A nanobody on a probable acetyltransferase: what each mutation does at the interface

Our target is a probable acetyltransferase from the bacterium Reinekea blandensis, and the sequence shown may be one domain of it. Enzymes of this kind move an acetyl group from acetyl-CoA onto another molecule. Our binder is a nanobody, a single antibody domain that makes contact mostly through three loops, CDR1, CDR2 and CDR3. Residues are numbered sequentially along each chain as shown, not by an antibody scheme.

Target sequence: MNVVEPSMDMVDAYKDYVQDCFDQGVSHYEEATENPQEALQSIIDAATGENLPEGYLPYKTYFAVEDGQISGAIRYRLGTNEFCENVIGHIGYETRPSRRKAGVATFLYTHVVKNCLHGRALVMCTIDNLGSVKVIESLPHRILGEAYNDHEQAIIRTYEVESPIV
Starting nanobody: EVQLVESGGGLVQPGGSLRLSCTTSTSLIYAEIMGWYRQAPGKQRELVASITRDGSTDYADSMKGRFTISRDNARNTVFLEMNNLTTEDTAVYYCNAKFKADETLKYDYWGQGTQVTVSS

Predicted complex (target, then binder):
């Protein structure tokens, strides 16, 4: 299993990945399933901040690739703003629902935290998402707080993480 | 997390006017689309008006130029100006915000609603 940055030669693998996610209830991938080539190009552009709305930060995406297939994706936002601090954090990930085993999330998360961070980052998850809690807490972290979110109908825990060298 | 709080509802006579407000806890510059929806008893929730990040507006046909949506990014507030109200406008009015975290991830938030009652 390898960490790979997005490129346009991956469009077929990406199409298959977002279709699996959408079929299994990740509804925000609907647009990506309709236009996977355009969605993949947007991910590539986002790494340099191209074609992002005002106030949005550049973000880098990394894929976990196994046997030519994408098993998961992680996003890391470069810099910080109010939206990152209060709503989305800096790190977010998902894994292919039909293959949710073999430590894909841990692999991606460890790669980003150890090799990609520029200082501190926020990561958020629901406290009943025991898989994500285990992944995040497997590396050095600090719990900043918990708050009930009426929209998610769940308690959201916010973690602060930083590069192990810092 | 995003919180949406509607206000400005109430009882008004036919032909009257109301201004609804929806205040968000997060800057509106991150909202791709803000919208007002309504739901009358026994009916499905329906779009009233929406406004995009760049200010483009869309209105349901039945509003016939009587309603105006606007946004004030400095105050994190979206407004619905409602004029020439009729009893058919009686409903709970809901604020909706669609935030886009990246090109592939969206968040959809709803307020609790504010009652508008038009009766003589």

Everything here, structures and outcomes alike, is computed from models of the two proteins together; nothing has been measured.

Let's see how the starting design sits. CDR3 does most of the work. Its Asp102 forms salt bridges with the target's Arg75 and Arg77, two strand residues, and Lys106 pairs with Glu31 on a helix. Between them, Glu103, Thr104 and Leu105 lie along the helix residues Ser42, Tyr29 and His28. Further on, Tyr107 rests on Ile88 and Tyr109 on His151. CDR1 contributes Tyr30, which settles among Gly55, Tyr56, Asn81 and Phe83. In CDR2, Arg53 reaches the loop at Pro53 and Glu54. At the edge, the framework residues Glu1 and Val2 meet Asn86 and Val87. This is our first template, and each mutation is tried on the best design so far.

We begin in CDR3 with Ala101Pro. Ala101 lies against the target's Ile88, and its backbone hydrogen-bonds to Arg77. The proline design outperforms the template in silico, so it becomes the new template. Pro101 keeps the Ile88 contact, but the modelled hydrogen bond to Arg77 is gone, as is one from the backbone of Lys100 to Tyr56, while Glu1 gains one to the backbone of Asp150. The contact list alone doesn't explain the gain; proline's stiffness may help hold the loop in shape.

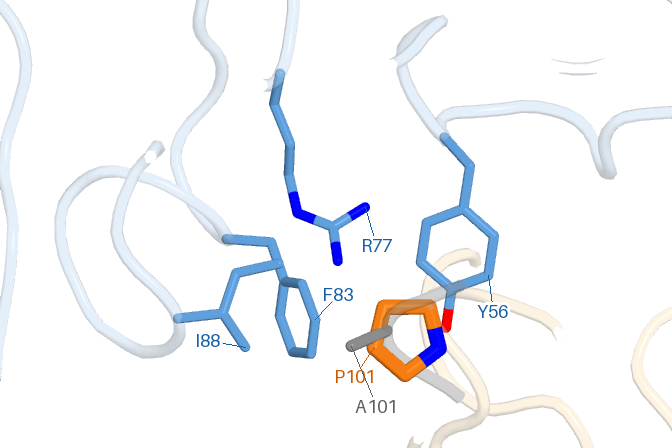
Ala101Pro in close-up, with the old side chain in gray, the new one in orange and the target's Tyr56, Arg77, Phe83 and Ile88 in blue. Dashes in these pictures mark polar contacts in a single prediction; the text goes by what most predictions agree on, which may be fewer bonds.

Next comes Tyr107Ala, also in CDR3. The tyrosine leans on the target's Ile88. With alanine there, the design is a poorer predicted binder, and the template stays. Ala107 now touches His151 instead of Ile88. A likely reason is lost bulk: alanine offers very little hydrophobic surface.

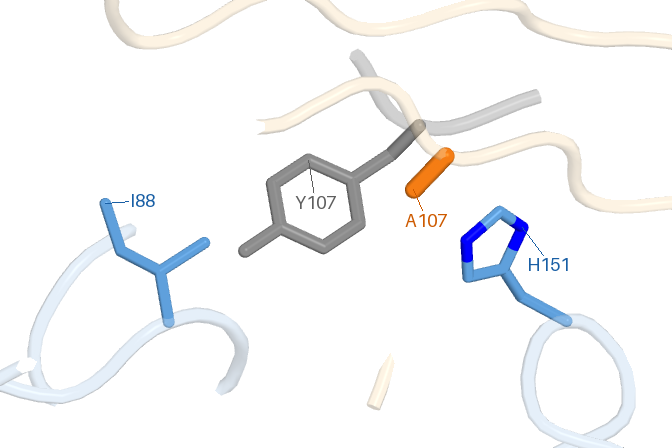
Tyr107Ala in close-up, with the target's Ile88 and His151.

Over in CDR1, the mutation is Tyr30Arg. In the template Tyr30 nestles among Gly55, Tyr56, Asn81, Glu82 and Phe83, and its backbone hydrogen-bonds to Tyr56. Predicted binding is greatly reduced, and we keep the template. The model does not settle on a reliable placement for this design, so there are no new contacts to read. Perhaps a charged, flexible side chain is a poor replacement for an aromatic ring beside Tyr56 and Phe83.

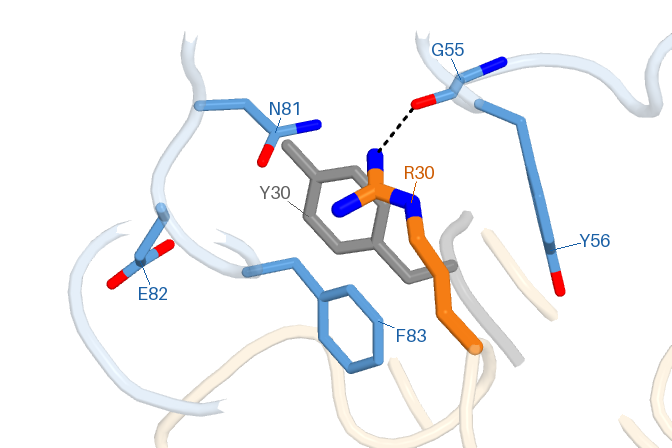
Tyr30Arg in close-up, with the target's Gly55, Tyr56, Asn81, Glu82 and Phe83.

Back at position 107, the mutation is Tyr107Asn, again replacing the ring that rests on Ile88. This design is far inferior by the score, and it is set aside. Here too the predicted complex is too uncertain for its contacts to be trusted. Asparagine is small and polar, which plausibly suits the neighborhood of Ile88 badly.

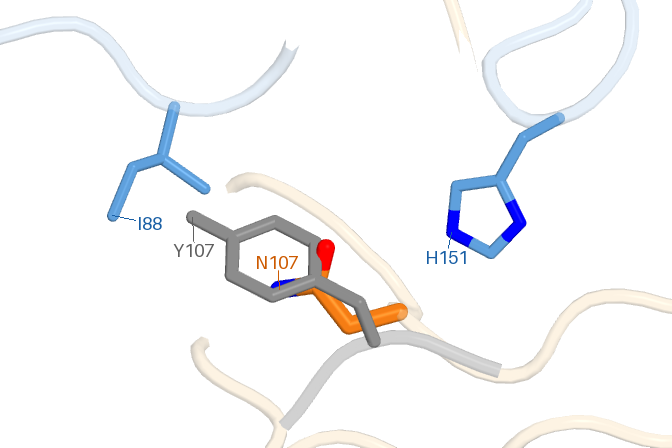
Tyr107Asn in close-up, laid onto the earlier design's pose, with the target's Ile88 and His151.

Now Thr104Phe, in the middle of CDR3. Thr104 is a small side chain touching only the target's Tyr29. The phenylalanine design is superior by the score, and it becomes the template. Phe104 reaches a group of strand residues, Tyr59, Thr61, Ala73, Arg75 and Glu94, and its backbone hydrogen-bonds to His28. Nearby, Glu103 picks up Ile43 and Leu105 picks up Ile88. The likely reason is size: a large hydrophobic side chain covers surface that threonine cannot reach.

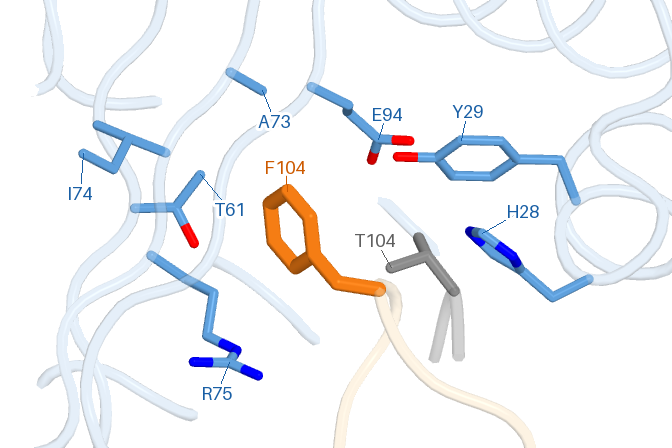
Thr104Phe in close-up, with the target's His28, Tyr29, Thr61, Ala73, Ile74, Arg75 and Glu94.

Two positions along is Lys106Gly. In the starting design this lysine pairs with Glu31; in the current template it lies against His28. Taking the side chain away makes a much poorer predicted binder, and the template holds. Gly106 has no steady contact with the target, and the loop around it loosens its hold: Pro101 loses Tyr56 and its backbone hydrogen bond to Arg77, and Glu103 loses Ala39. Glycine removes the side chain and adds flexibility, and either could contribute.

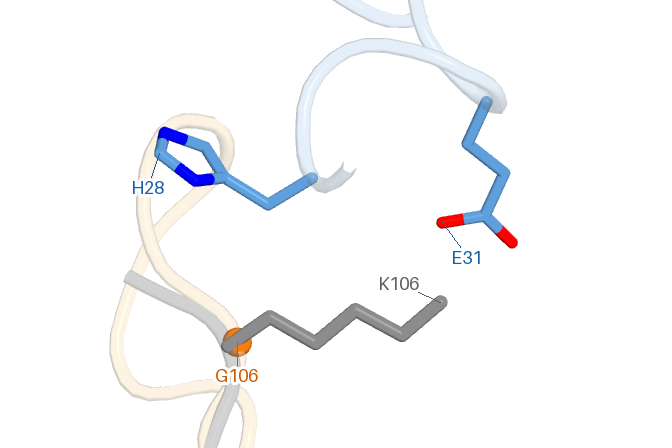
Lys106Gly in close-up, with the target's His28 and Glu31.

Position 107 returns with Tyr107Leu. In this template the tyrosine touches Val87, Ile88 and His151. The leucine design outperforms the template in silico and replaces it. Curiously, Leu107 keeps only the His151 contact, so the contacts don't account for the improvement. What we can say is that leucine keeps a hydrophobic side chain here, with more bulk than alanine.

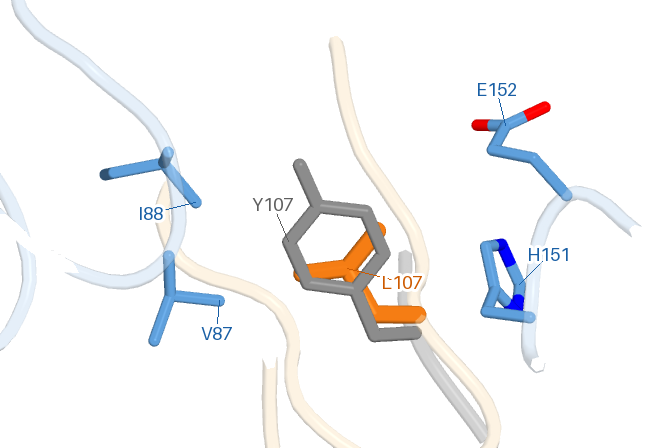
Tyr107Leu in close-up, with the target's Val87, Ile88, His151 and Glu152.

With Phe104 in the template, we can ask what it needs to be. The first mutation is Phe104Leu, replacing the ring that covers Tyr59, Thr61, Ala73, Arg75 and Glu94. The design underperforms in silico, and the template stays. Leu104 touches only Tyr29, and the backbone bond to His28 disappears. Elsewhere, the backbone of Glu103 loses its bond to Tyr59, and Ile29 loses Glu54. Leucine is hydrophobic but smaller, and probably fills this site less well.

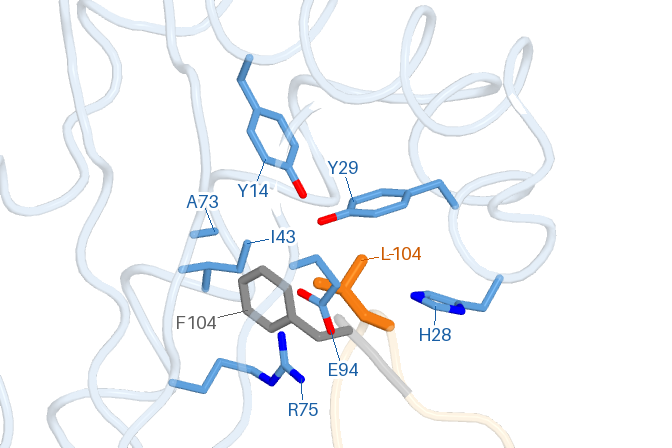
Phe104Leu in close-up, with the target's Tyr14, His28, Tyr29, Ile43, Ala73, Arg75 and Glu94.

Then Phe104Met, which trades the same ring for a long, flexible, hydrophobic chain. Predicted binding is essentially unchanged, so the template is kept. Met104 holds the backbone bond to His28 and still covers Ala73, Arg75 and Glu94, adding Ile74 and Tyr93 while giving up Tyr59 and Thr61. Glu103 does lose its contacts with Ser42, and the Ser27 backbone its bond to Glu82. Length and hydrophobic character seem to matter more here than aromaticity.

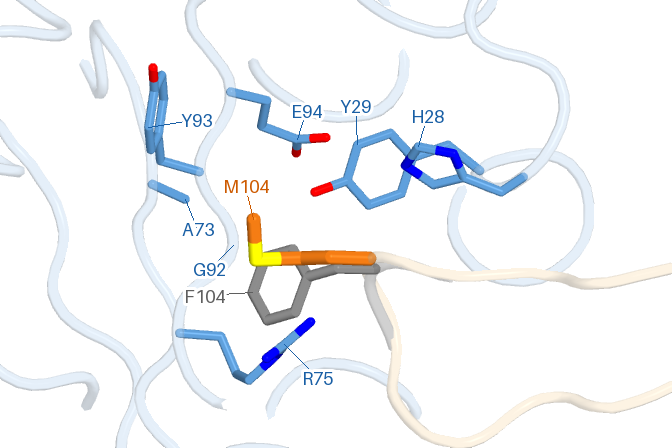
Phe104Met in close-up, with the target's His28, Tyr29, Ala73, Arg75, Gly92, Tyr93 and Glu94.

At the start of the CDR3 contact stretch, we try Phe99Tyr. Phe99 stacks against the target's Phe83. By prediction this design is on a par with the template, which we retain. Tyr99 rests on Phe83 just as before. The two side chains differ by one hydroxyl, and the shared aromatic ring likely explains the tie.

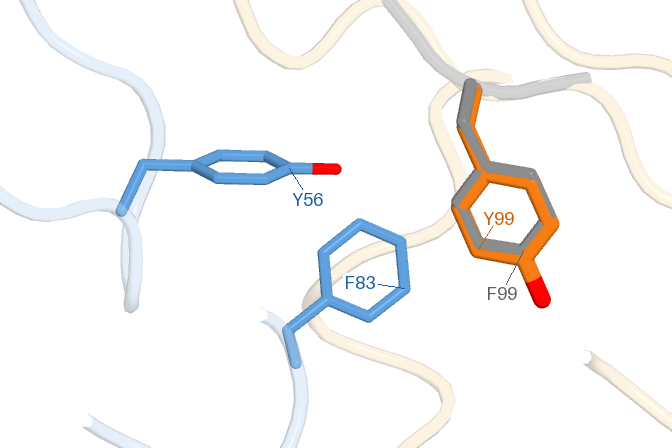
Phe99Tyr in close-up, with the target's Tyr56 and Phe83.

Pro101Tyr revisits the proline, which now touches Tyr56, Phe83 and Ile88 and hydrogen-bonds through its backbone to Arg77. The tyrosine design is a far poorer predicted binder, and the proline remains. Yet Tyr101 makes more contacts of its own: it keeps those three neighbors, adds Arg77 and hydrogen-bonds to the backbone of Leu57. The cost may lie next door, where Asp102 loses its salt bridge with Arg75. A bulky side chain could be disturbing the loop.

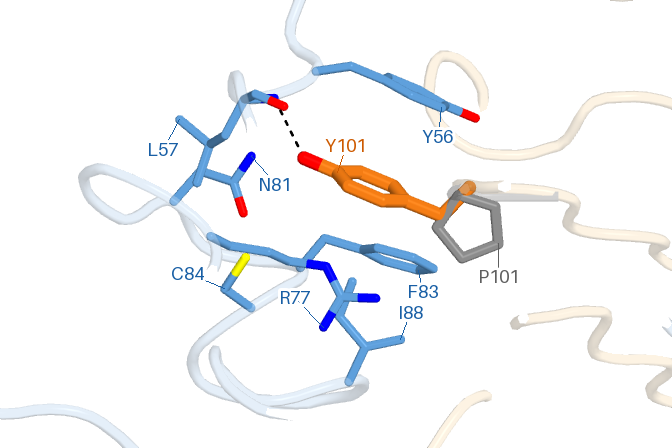
Pro101Tyr in close-up, with the target's Tyr56, Leu57, Arg77, Asn81, Phe83, Cys84 and Ile88.

In CDR1, the mutation is Ser27Trp. Ser27 meets the target only through its backbone, with a hydrogen bond to Glu82. Predicted binding is reduced, and the serine stays. Trp27 spreads over Glu82, Phe83, Asn86 and Val87, and Arg53 gains a bond to the backbone of Glu54, but the Ser27 backbone bond is gone, along with that of Pro101 to Arg77. More contact does not bring a better prediction here; the bulk of tryptophan may be the trouble.

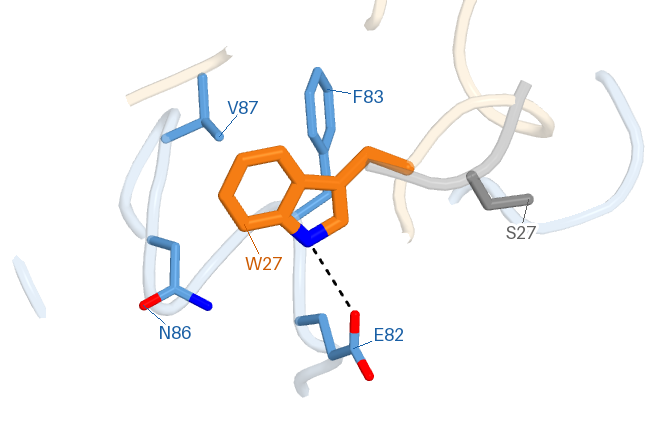
Ser27Trp in close-up, with the target's Glu82, Phe83, Asn86 and Val87.

Leu107Ala trims the leucine that sits against His151. The design is strongly inferior by the score, and leucine is kept. Ala107 still touches His151, and the only other recorded loss is Ile29 against Glu54. As with the earlier alanine, missing hydrophobic bulk is the simplest explanation.

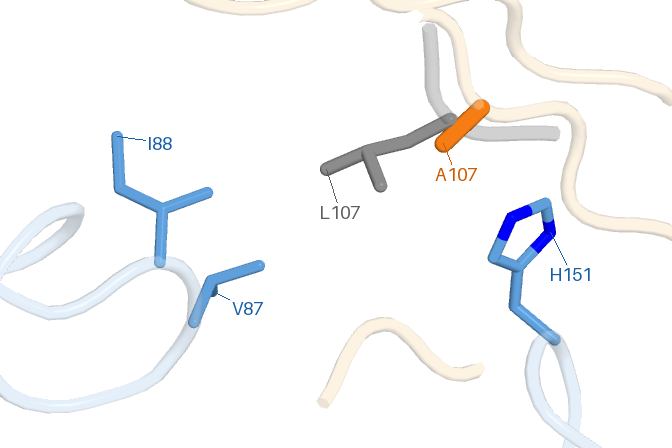
Leu107Ala in close-up, with the target's Val87, Ile88 and His151.

Phe104Asn puts a small, polar side chain where the phenylalanine covers the strands. This design underperforms by a wide margin in silico, and the template stands. The modelled binder also moves to a different pose. There, Asn104 hydrogen-bonds to the backbone of Ile91, Tyr93 and Met124, touches Tyr93 and Cys125, and pairs backbone to backbone with Thr126. Asparagine probably cannot supply the hydrophobic contact that the original site favors.

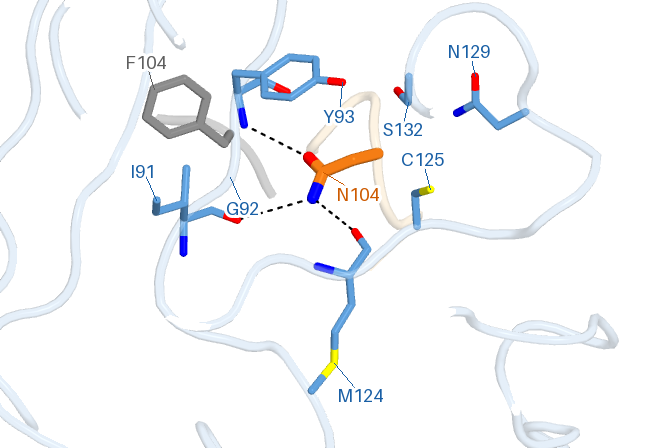
Phe104Asn in close-up, with the old binder laid onto the new pose and the target's Ile91, Gly92, Tyr93, Met124, Cys125, Asn129 and Ser132.

Leu107Asp places a negative charge at the leucine's position against His151. Predicted binding drops sharply, and the template is unchanged. Asp107 lies close to the target's Glu152, another negative charge, and Glu1 loses its hydrogen bond to Asn149. Repulsion between like charges, on top of the lost hydrophobic side chain, is a reasonable guess.

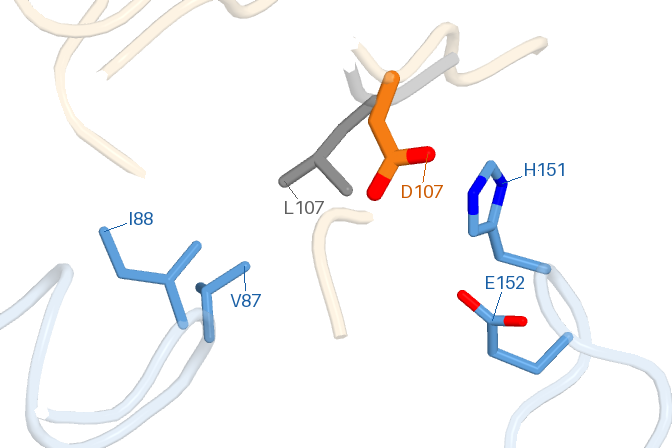
Leu107Asp in close-up, with the target's Val87, Ile88, His151 and Glu152.

For Lys100Tyr, the old residue is a lysine in a salt bridge with Glu31. Without it, the design scores about level with the template, which we keep. Tyr100 makes only slight contact with Tyr56. So this salt bridge seems to add little to the prediction, perhaps because such pairs at a surface are partly offset by water.

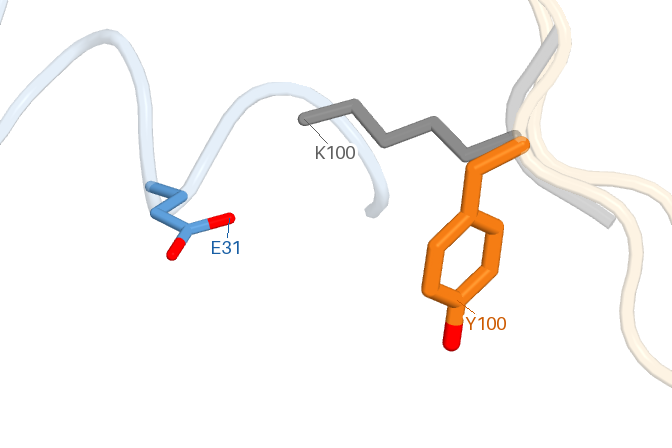
Lys100Tyr in close-up, with the target's Glu31.

Ser27Phe again replaces the serine whose backbone bonds to Glu82. It is a poorer predicted binder, and serine remains. Phe27 lies against Glu82 without that backbone bond, and Phe104 loses its contact with Glu94. Like tryptophan, phenylalanine is a large hydrophobic group beside a charged residue, which may be a poor match.

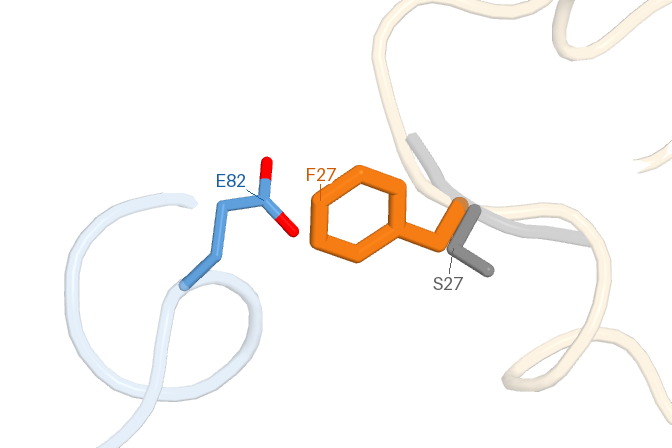
Ser27Phe in close-up, with the target's Glu82.

Ser27Asp swaps the same serine for a small acidic residue. Predicted binding is unchanged, and the template is retained. Asp27 only grazes Glu82, and the backbone bond is lost here too. That loss alone therefore cannot explain the poorer showing of the two aromatic variants; their size is the likelier cause.

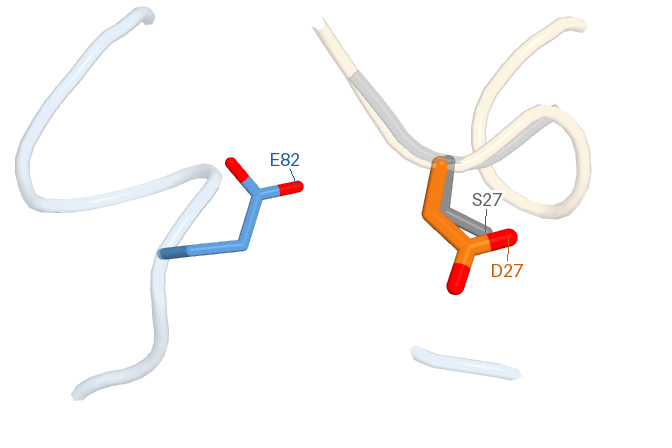
Ser27Asp in close-up, with the target's Glu82.

The best design overall carries Ala101Pro/Thr104Phe/Tyr107Leu, and it is a far better predicted binder than the starting nanobody.

Best design: EVQLVESGGGLVQPGGSLRLSCTTSTSLIYAEIMGWYRQAPGKQRELVASITRDGSTDYADSMKGRFTISRDNARNTVFLEMNNLTTEDTAVYYCNAKFKPDEFLKLDYWGQGTQVTVSS

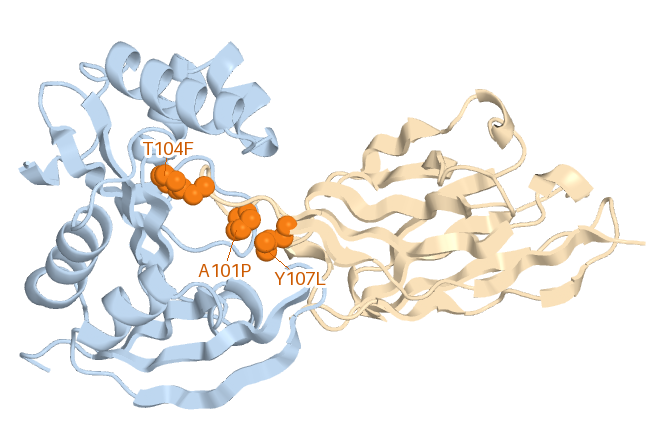
The whole complex, with the target in pale blue, the binder in pale orange and the side chains that differ from the start as orange spheres.

So what does this target want from a binder? The predictions favor a CDR3 that carries most of the interface. At position 104 they favor a long or large hydrophobic side chain against the strand residues around Ala73 and Arg75: phenylalanine and methionine score alike, leucine falls short, and asparagine fares far worse. At 107, near Ile88 and His151, they favor leucine, with tyrosine next. Alanine, asparagine and aspartate all lose ground there, so small or polar groups are best avoided, as is negative charge near Glu152.

At 101, proline is favored over alanine and strongly over tyrosine, although the contacts explain this only in part. Lys106 looks worth keeping, but only glycine has been tried, so we can't separate its side chain from the loop's stiffness. Asp102, facing Arg75 and Arg77, is a sensible charge match that remains untested.

In CDR1, Tyr30 appears important beside Tyr56 and Phe83, and arginine is a poor substitute. Position 27 favors something small: serine and aspartate tie, while tryptophan and phenylalanine do worse. Two positions look tolerant, with phenylalanine or tyrosine at 99 against Phe83, and lysine or tyrosine at 100. The broader lesson is that extra contacts are no guarantee of a better prediction: Tyr101 and Trp27 both gain them and still score worse.